The target is a DUF5678 domain-containing protein from an unclassified archaeon of the Candidatus Altiarchaeales; the sequence here may represent one domain of it. Its site combines an exposed strand edge, a neighboring helical face and a second, largely hydrophobic patch.

Target sequence: MESYLNIHEGALKDFREDVKYFIDHKDELTEKYPNNWVGIYHHRVVGVNKDLNTLIGDLAKHGISPGKAVVEYLSTKETIMIL

Starting sequence of the 94-residue minibinder: GSKVKIEYIDVEGEEYEVIIEYRKEKNKKYDLDLYIIRVSALDKKGKIVESYTGVVFYDPSSTEEVLEKLEELEEKGIKEMIERIKEKLKKKKQ

Backbone model:
Amino acid sequence: MESYLNIHEGALKDFREDVKYFIDHKDELTEKYPNNWVGIYHHRVVGVNKDLNTLIGDLAKHGISPGKAVVEYLSTKETIMIL
Amino acid sequence: GSKVKIEYIDVEGEEYEVIIEYRKEKNKKYDLDLYIIRVSALDKKGKIVESYTGVVFYDPSSTEEVLEKLEELEEKGIKEMIERIKEKLKKKKQ
């Protein structure tokens, strides 16, 4: 049995759980950090910033690979799409 | 360039157009490729009534993992939008 497959399954499970965490807390997070990017890792807010590039740097500085975190935008308004 | 999908959903008798956009971006400062996913629900008048924006970082060593993460964000985003639309419709009846 290959350890890569076990690591892959664990990484996806963590990601899915963190997406659930975001969905479950989105209203609270948006009220607290309106119009910010948020990073979620292992069911915790691990970064908040108005600039995505700065958030990526903050995650890396704290030893969190950006690819492992759930990164979402906390929007307070609906915008009209240009179609 | 972006990739766009359009789906239609019915929520309690009202039809919504769901636009799913994937846009690949390069963050040159950190040498990272990423996908920005945006899911928007439009009512019959063409007004955006719900939206969702998330990011998946590209990993060239595991393209399957990237695709699965994109599918997760899309699926959960659509599900959340449906629930929020239902809540808005319930408030309208009260």

At the outset, the binder's fourth strand pairs with the target's strand at Val71 and Tyr73, and its helix lies along target Phe15, Val19 and Ile23. Other binder residues reach target Ile56, Pro66 and the C-terminal tail. All structures and binding outcomes here are computed by a model, and none is measured. Each design mutates the best binder so far, called the parent sequence.

## Design 1: Lys76Leu

Lys76, in the binder's helix, rests against target Val19. Replacing it with leucine is predicted to be damaging, and the parent sequence stays. The model cannot place the variant with confidence, so the cause is uncertain, but a hydrophobic neighbor evidently does not guarantee that leucine will suit a position.

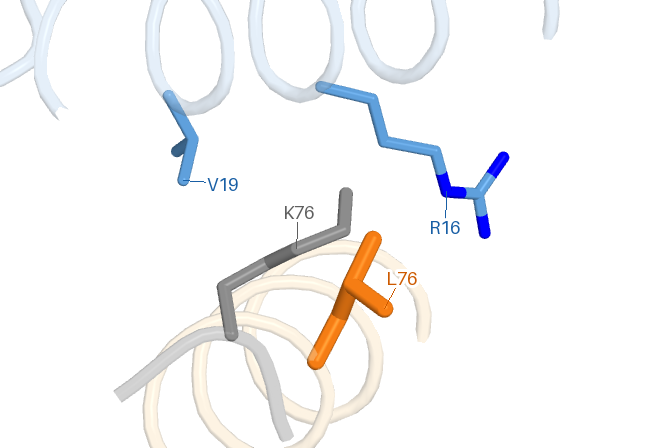
Lys76Leu laid onto the parent's pose near target Arg16 and Val19, with the old side chain gray, the new one orange and target residues blue. These views use one predicted model apiece and draw its polar contacts as dashes; the text goes by what most predictions agree on, which may be fewer bonds.

## Design 2: Gly54Ser

Gly54, in the binder's pairing strand, only grazes target Val71 and Glu72. The serine variant is predicted to bind better and becomes the parent sequence. Ser54 forms a hydrogen bond with target Glu72, suggesting that a small hydroxyl side chain can satisfy this carboxylate without crowding the paired strands.

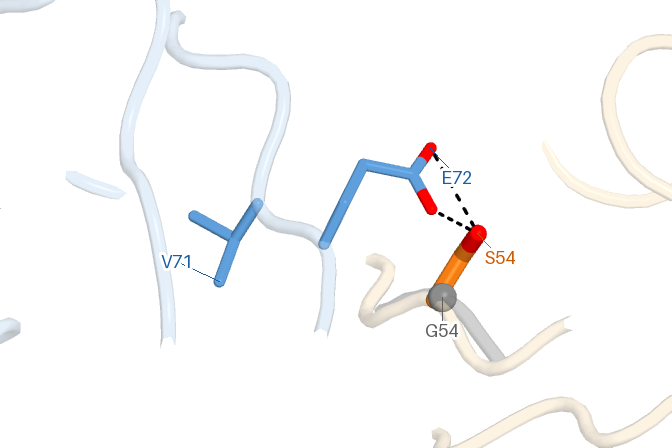
Gly54Ser beside target Val71 and Glu72.

## Design 3: Lys88Leu

Lys88, late in the binder's helix, has no lasting contact with the target. Leucine here is predicted to be advantageous and is carried forward.

Leu88 meets target Ile23 and Lys26, and the pose shifts. Binder Glu50 gains a salt bridge to target Lys26 and binder Arg38 a hydrogen bond to the backbone of target Thr79, while contacts with target His8 and Leu12 are lost. The benefit may come from the new hydrophobic contact, the repositioning or both.

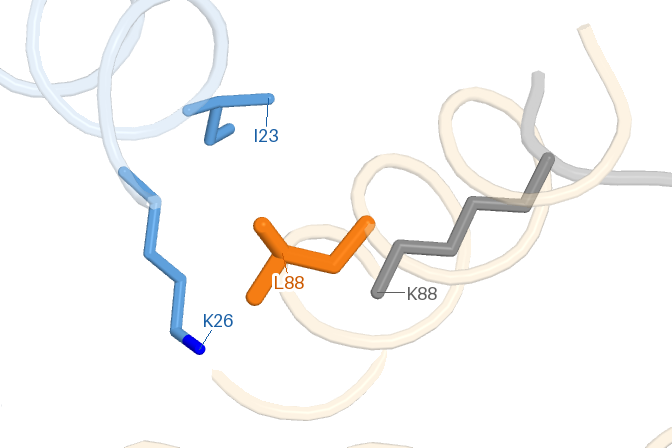
Lys88Leu near target Ile23 and Lys26, with the old binder laid onto the new pose.

## Design 4: Ile19Tyr

Ile19, in the binder's second strand, just brushes target Ile80. Tyrosine is predicted to be tolerated, without a gain, so the parent sequence is kept. The ring finds no steady partner, and the slight contact it replaces probably contributes little.

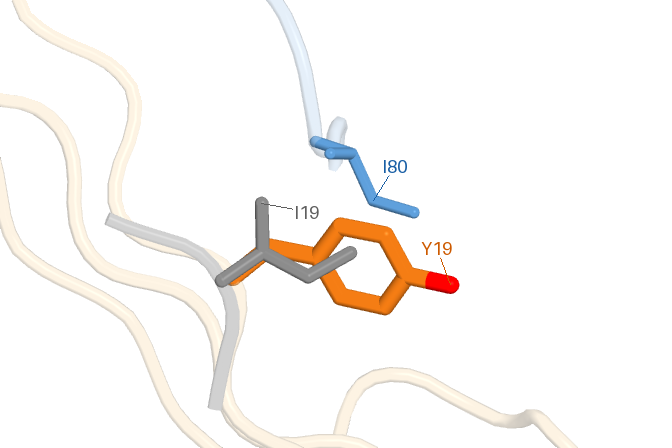
Ile19Tyr near target Ile80.

## Design 5: Ser2Phe

Ser2, in the binder's first strand, makes glancing contact with target Leu83. The phenylalanine variant is about level with the parent sequence by the score and is not adopted. Phe2 does lie against target Met81 and Leu83, but covering the end of a possibly mobile tail may be worth little.

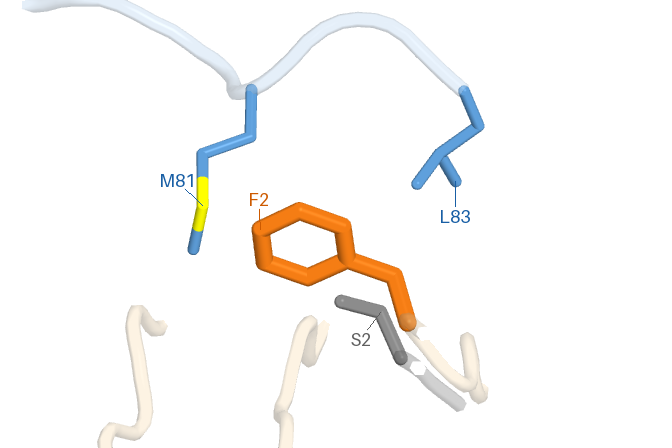
Ser2Phe beside target Met81 and Leu83.

## Design 6: Arg38Gln

Arg38, in the binder's third strand, hydrogen-bonds to the backbone of target Thr79 and touches target Ile80 and Met81. Glutamine is predicted to be tolerated, and the parent sequence is unchanged. Gln38 preserves these contacts and also bonds to the backbone of Met81, which suggests that the positive charge is dispensable.

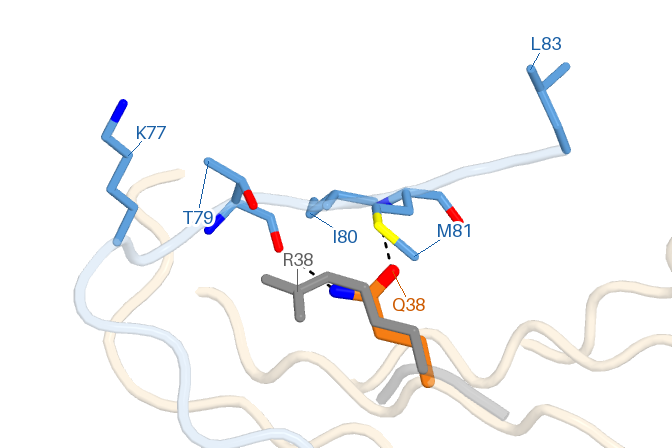
Arg38Gln alongside target Thr79, Ile80 and Met81.

## Design 7: Arg38Thr

The same binder arginine, with its contacts to target Thr79, Ile80 and Met81, now becomes threonine. This design is predicted to bind worse and is set aside. Thr38 touches only Met81, the pose shifts, and binder Lys91 loses a hydrogen bond to the backbone of target Asp24. Threonine is probably too short to reach the tail's backbone as arginine and glutamine do.

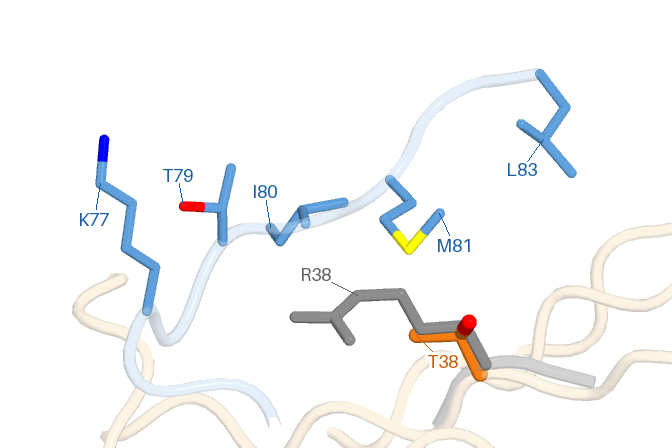
Arg38Thr alongside target Thr79, Ile80 and Met81.

## Design 8: Tyr16Phe and Glu72Ile

Neither Tyr16, in the binder's second strand, nor Glu72, in its helix, contacts the target steadily in the parent sequence. Changing them to phenylalanine and isoleucine is inferior by the score, and both mutations are dropped.

Ile72 settles against target Phe15 and Arg16, while Phe16 makes no steady contact. In the shifted pose, binder Tyr30 gains contact with target Asn53, but binder Ile48 leaves target Glu78 and Thr79, and binder Tyr52 leaves target Phe22. Neither mutation can be blamed individually.

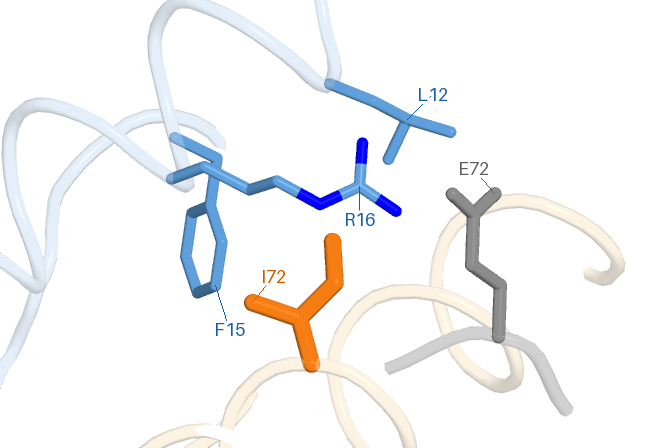
Glu72Ile near target Leu12, Phe15 and Arg16, with the old binder laid onto the new pose.

## Design 9: Phe57Tyr

Phe57, in the binder's pairing strand, nestles among target Ile56, Pro66, Gly67 and Val71. Tyrosine is predicted to be severely damaging and is rejected. No reliable pose emerges, but a plausible explanation is that the added hydroxyl finds neither room nor a partner in this nonpolar patch.

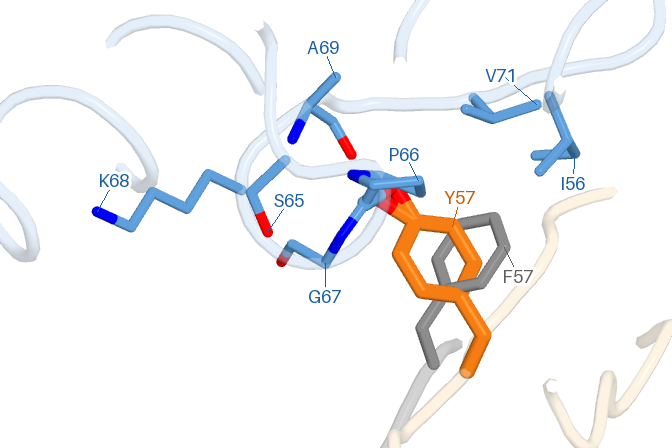
Phe57Tyr among target Ile56, Pro66, Gly67 and Val71.

## Design 10: Tyr52Ser

Tyr52, also in the binder's pairing strand, leans on target Phe22. With serine in its place, the design is superior by the score and becomes the parent sequence.

Ser52 hydrogen-bonds to target Glu72, as does the backbone of binder Thr53. Binder Arg84 now reaches target Phe22, and binder Lys91 reaches target Ile23. Removing the bulky ring may let the helix approach while the small hydroxyl serves the carboxylate.

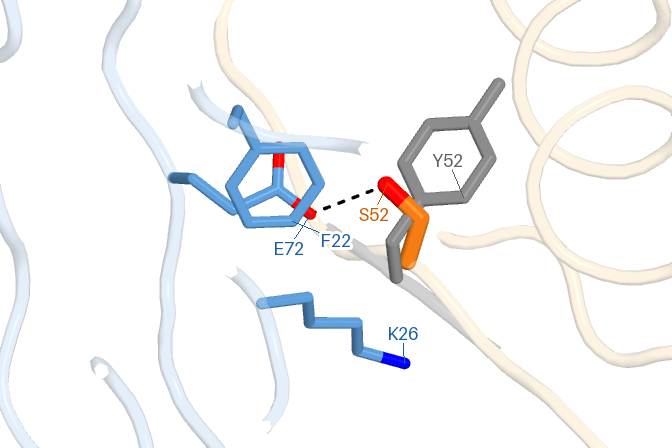
Tyr52Ser near target Phe22, Lys26 and Glu72.

## Design 11: Glu21Asp and Tyr22Ser

In the binder's second strand, Glu21 touches target Ile80 and Met81 and hydrogen-bonds to the latter's backbone; Tyr22 has no steady target contact. Substituting aspartate and serine is predicted to make binding far worse, so the parent sequence stands. The variant has no dependable pose. Aspartate may fall short of the tail, or losing the aromatic ring may unsettle the binder's fold, and this design cannot separate the two.

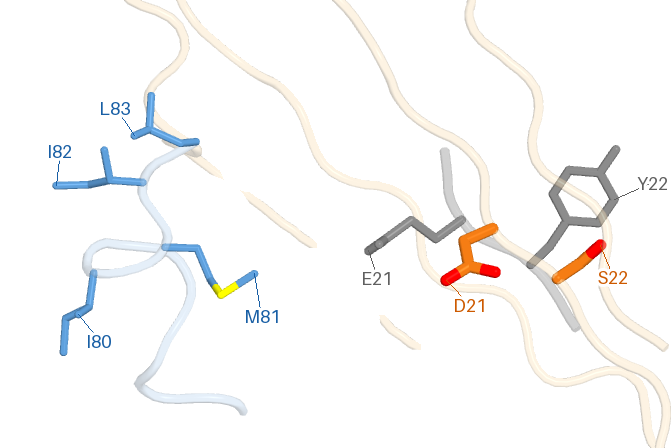
Glu21Asp and Tyr22Ser near target residues Ile80 to Leu83.

## Design 12: Glu68Leu

Glu68, early in the binder's helix, currently has no regular partner on the target. Leucine is predicted to be tolerated but brings no advantage and is not retained. Although binder Pro60 gains contact with target Phe15, Leu68 itself stays clear of the target, which probably explains the neutral result.

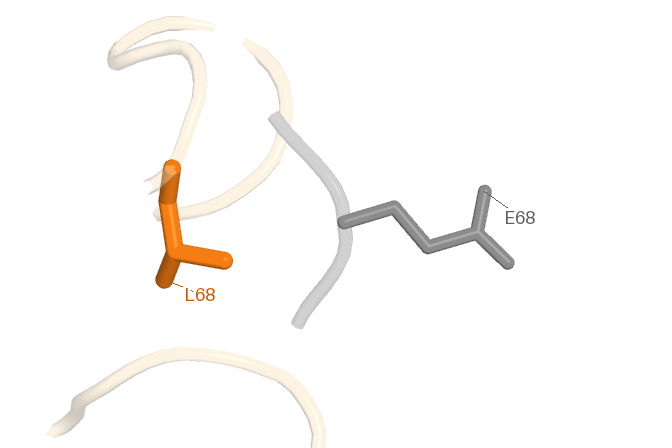
Glu68Leu with the old binder laid onto the new pose and no target residue close enough to draw.

## Design 13: Glu72Ile and Leu89Val

Glu72 and Leu89 both lie in the binder's helix without steady target contacts. Together, isoleucine and valine are predicted to be advantageous, and both enter the parent sequence.

Ile72 again meets target Phe15 and Arg16, while Val89 remains out of contact. The pose shifts, bringing binder Glu65 and Glu68 against target Leu12 and binder Thr53 against target Trp37, while binder Ile19 and Glu21 lose contacts with the tail. Isoleucine seems a natural partner for the Phe15 ring, yet it makes the same contacts in the inferior design 8. Both the accompanying mutation and the parent differ, so Ile72 cannot take sole credit.

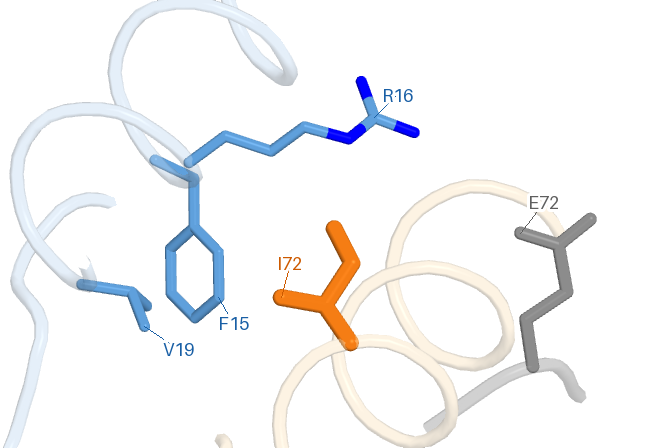
Glu72Ile near target Phe15, Arg16 and Val19, with the old binder laid onto the new pose.

## Design 14: Leu32Met and Phe57Ile

Leu32, in the binder's third strand, touches target Pro66, and binder Phe57 covers target Ile56, Pro66, Gly67 and Val71. The variant with methionine and isoleucine is predicted to bind better, and both mutations are kept.

Met32 and Ile57 each contact target Ile56 and Pro66. Flexible methionine may complement the smaller isoleucine, although neither is tested alone. The patch apparently does not require an aromatic ring.

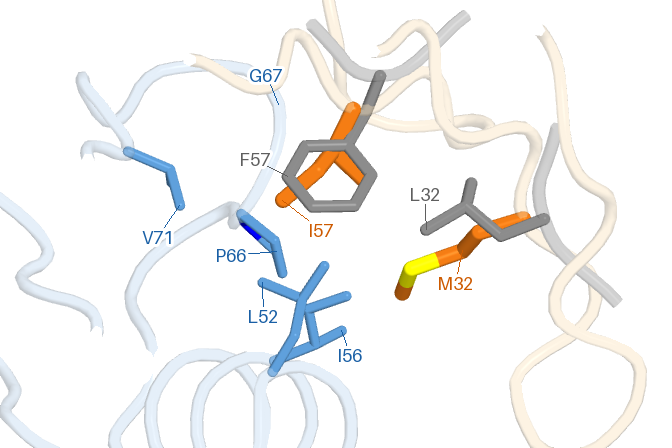
Leu32Met and Phe57Ile around target Ile56, Pro66, Gly67 and Val71.

## Design 15: Leu34Met and Lys47Asn

Leu34, in the binder's third strand, touches target Ile56, whereas Lys47 sits in a binder loop without steady contact. Methionine and asparagine leave predicted binding about the same, and neither is adopted.

Met34 contacts target Leu52 instead, and Asn47 finds no partner. Binder Tyr30 gains contact with target Asn53, but binder Met32 loses target Ile56 and binder Glu65 loses its hydrogen bond to target His8. These exchanges may roughly cancel.

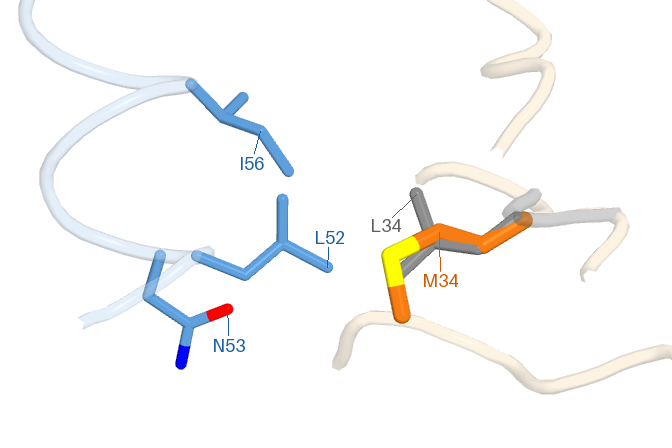
Leu34Met near target Leu52, Asn53 and Ile56.

## Design 16: Ser54Thr

Binder Ser54 hydrogen-bonds to target Glu72. Threonine, only a methyl group larger, is far inferior by the score, so serine stays.

Thr54 keeps the hydrogen bond and presses against that glutamate. Binder Glu68 gains a hydrogen bond to target His8, while binder Glu50 loses its salt bridge to target Lys26. The methyl group may crowd a tight junction, though the contacts alone do not explain so large a drop.

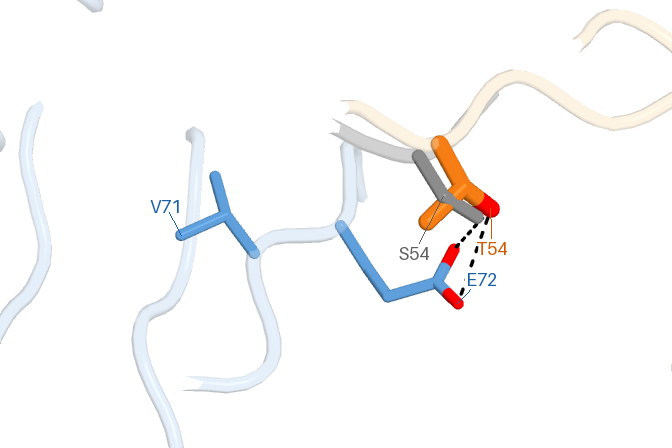
Ser54Thr beside target Val71 and Glu72.

## Design 17: Arg38Thr

In the present parent sequence, binder Arg38 no longer contacts the target steadily. Threonine is now predicted to be tolerated, with no gain, and arginine is retained. Thr38 makes no steady contact either. The contrast with design 7 suggests that shortening this side chain matters only when it engages the tail.

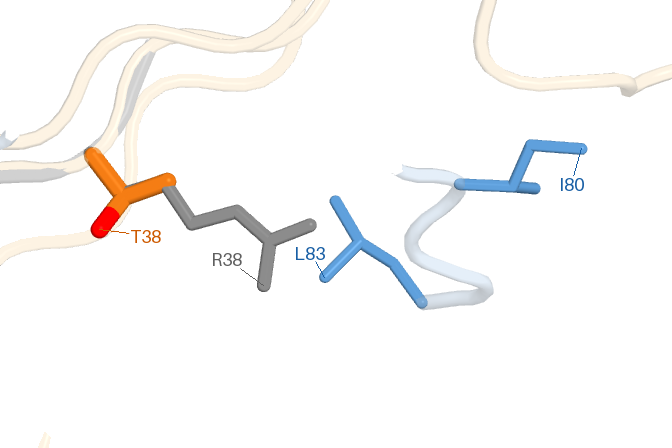
Arg38Thr near target Ile80 and Leu83.

## The resulting binder

The best binder is design 14, which carries Leu32Met, Tyr52Ser, Gly54Ser, Phe57Ile, Glu72Ile, Lys88Leu and Leu89Val. It is predicted to bind far better than the starting sequence, with a confidently modelled interface.

Final sequence: GSKVKIEYIDVEGEEYEVIIEYRKEKNKKYDMDLYIIRVSALDKKGKIVESSTSVVIYDPSSTEEVLEKLEILEEKGIKEMIERIKELVKKKKQ

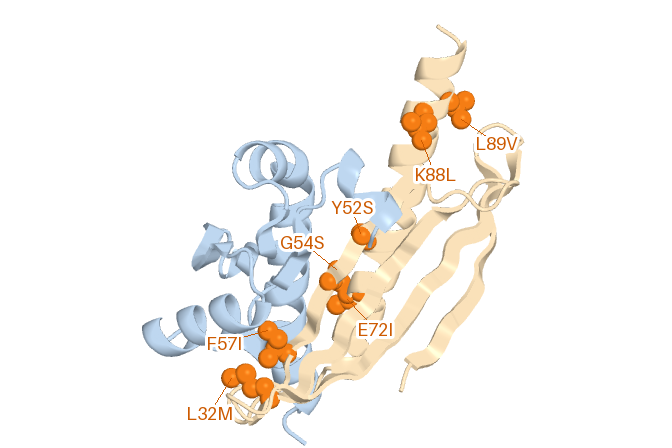
The whole final complex, with the target pale blue, the binder pale orange and side chains that differ from the start as orange spheres.

The predictions favor a binder that pairs its backbone, at Thr53 and Val55, with target Tyr73 and Val71, while the valine side chain covers target Trp37. Near target Glu72 they favor serine at binder positions 52 and 54, although only Ser54 retains its hydrogen bond in the final model. Target Ile56 and Pro66 suit nonpolar side chains, such as binder Met32 and Ile57, with Leu34 and Tyr30 alongside.

On the helical face, binder Ile72 and Leu73 cover target Phe15. Long charged residues also fit: binder Lys76 lies over target Val19 and Ile23 and forms a salt bridge with target Glu72, while binder Glu50 and Glu80 pair with target Lys26. Leucine is favored over lysine at binder position 88, though its direct contacts do not persist.

The models argue against tyrosine at binder position 57, threonine at 54, leucine at 76, and Glu21Asp combined with Tyr22Ser. Extra bulk near the target's tail brings no predicted benefit.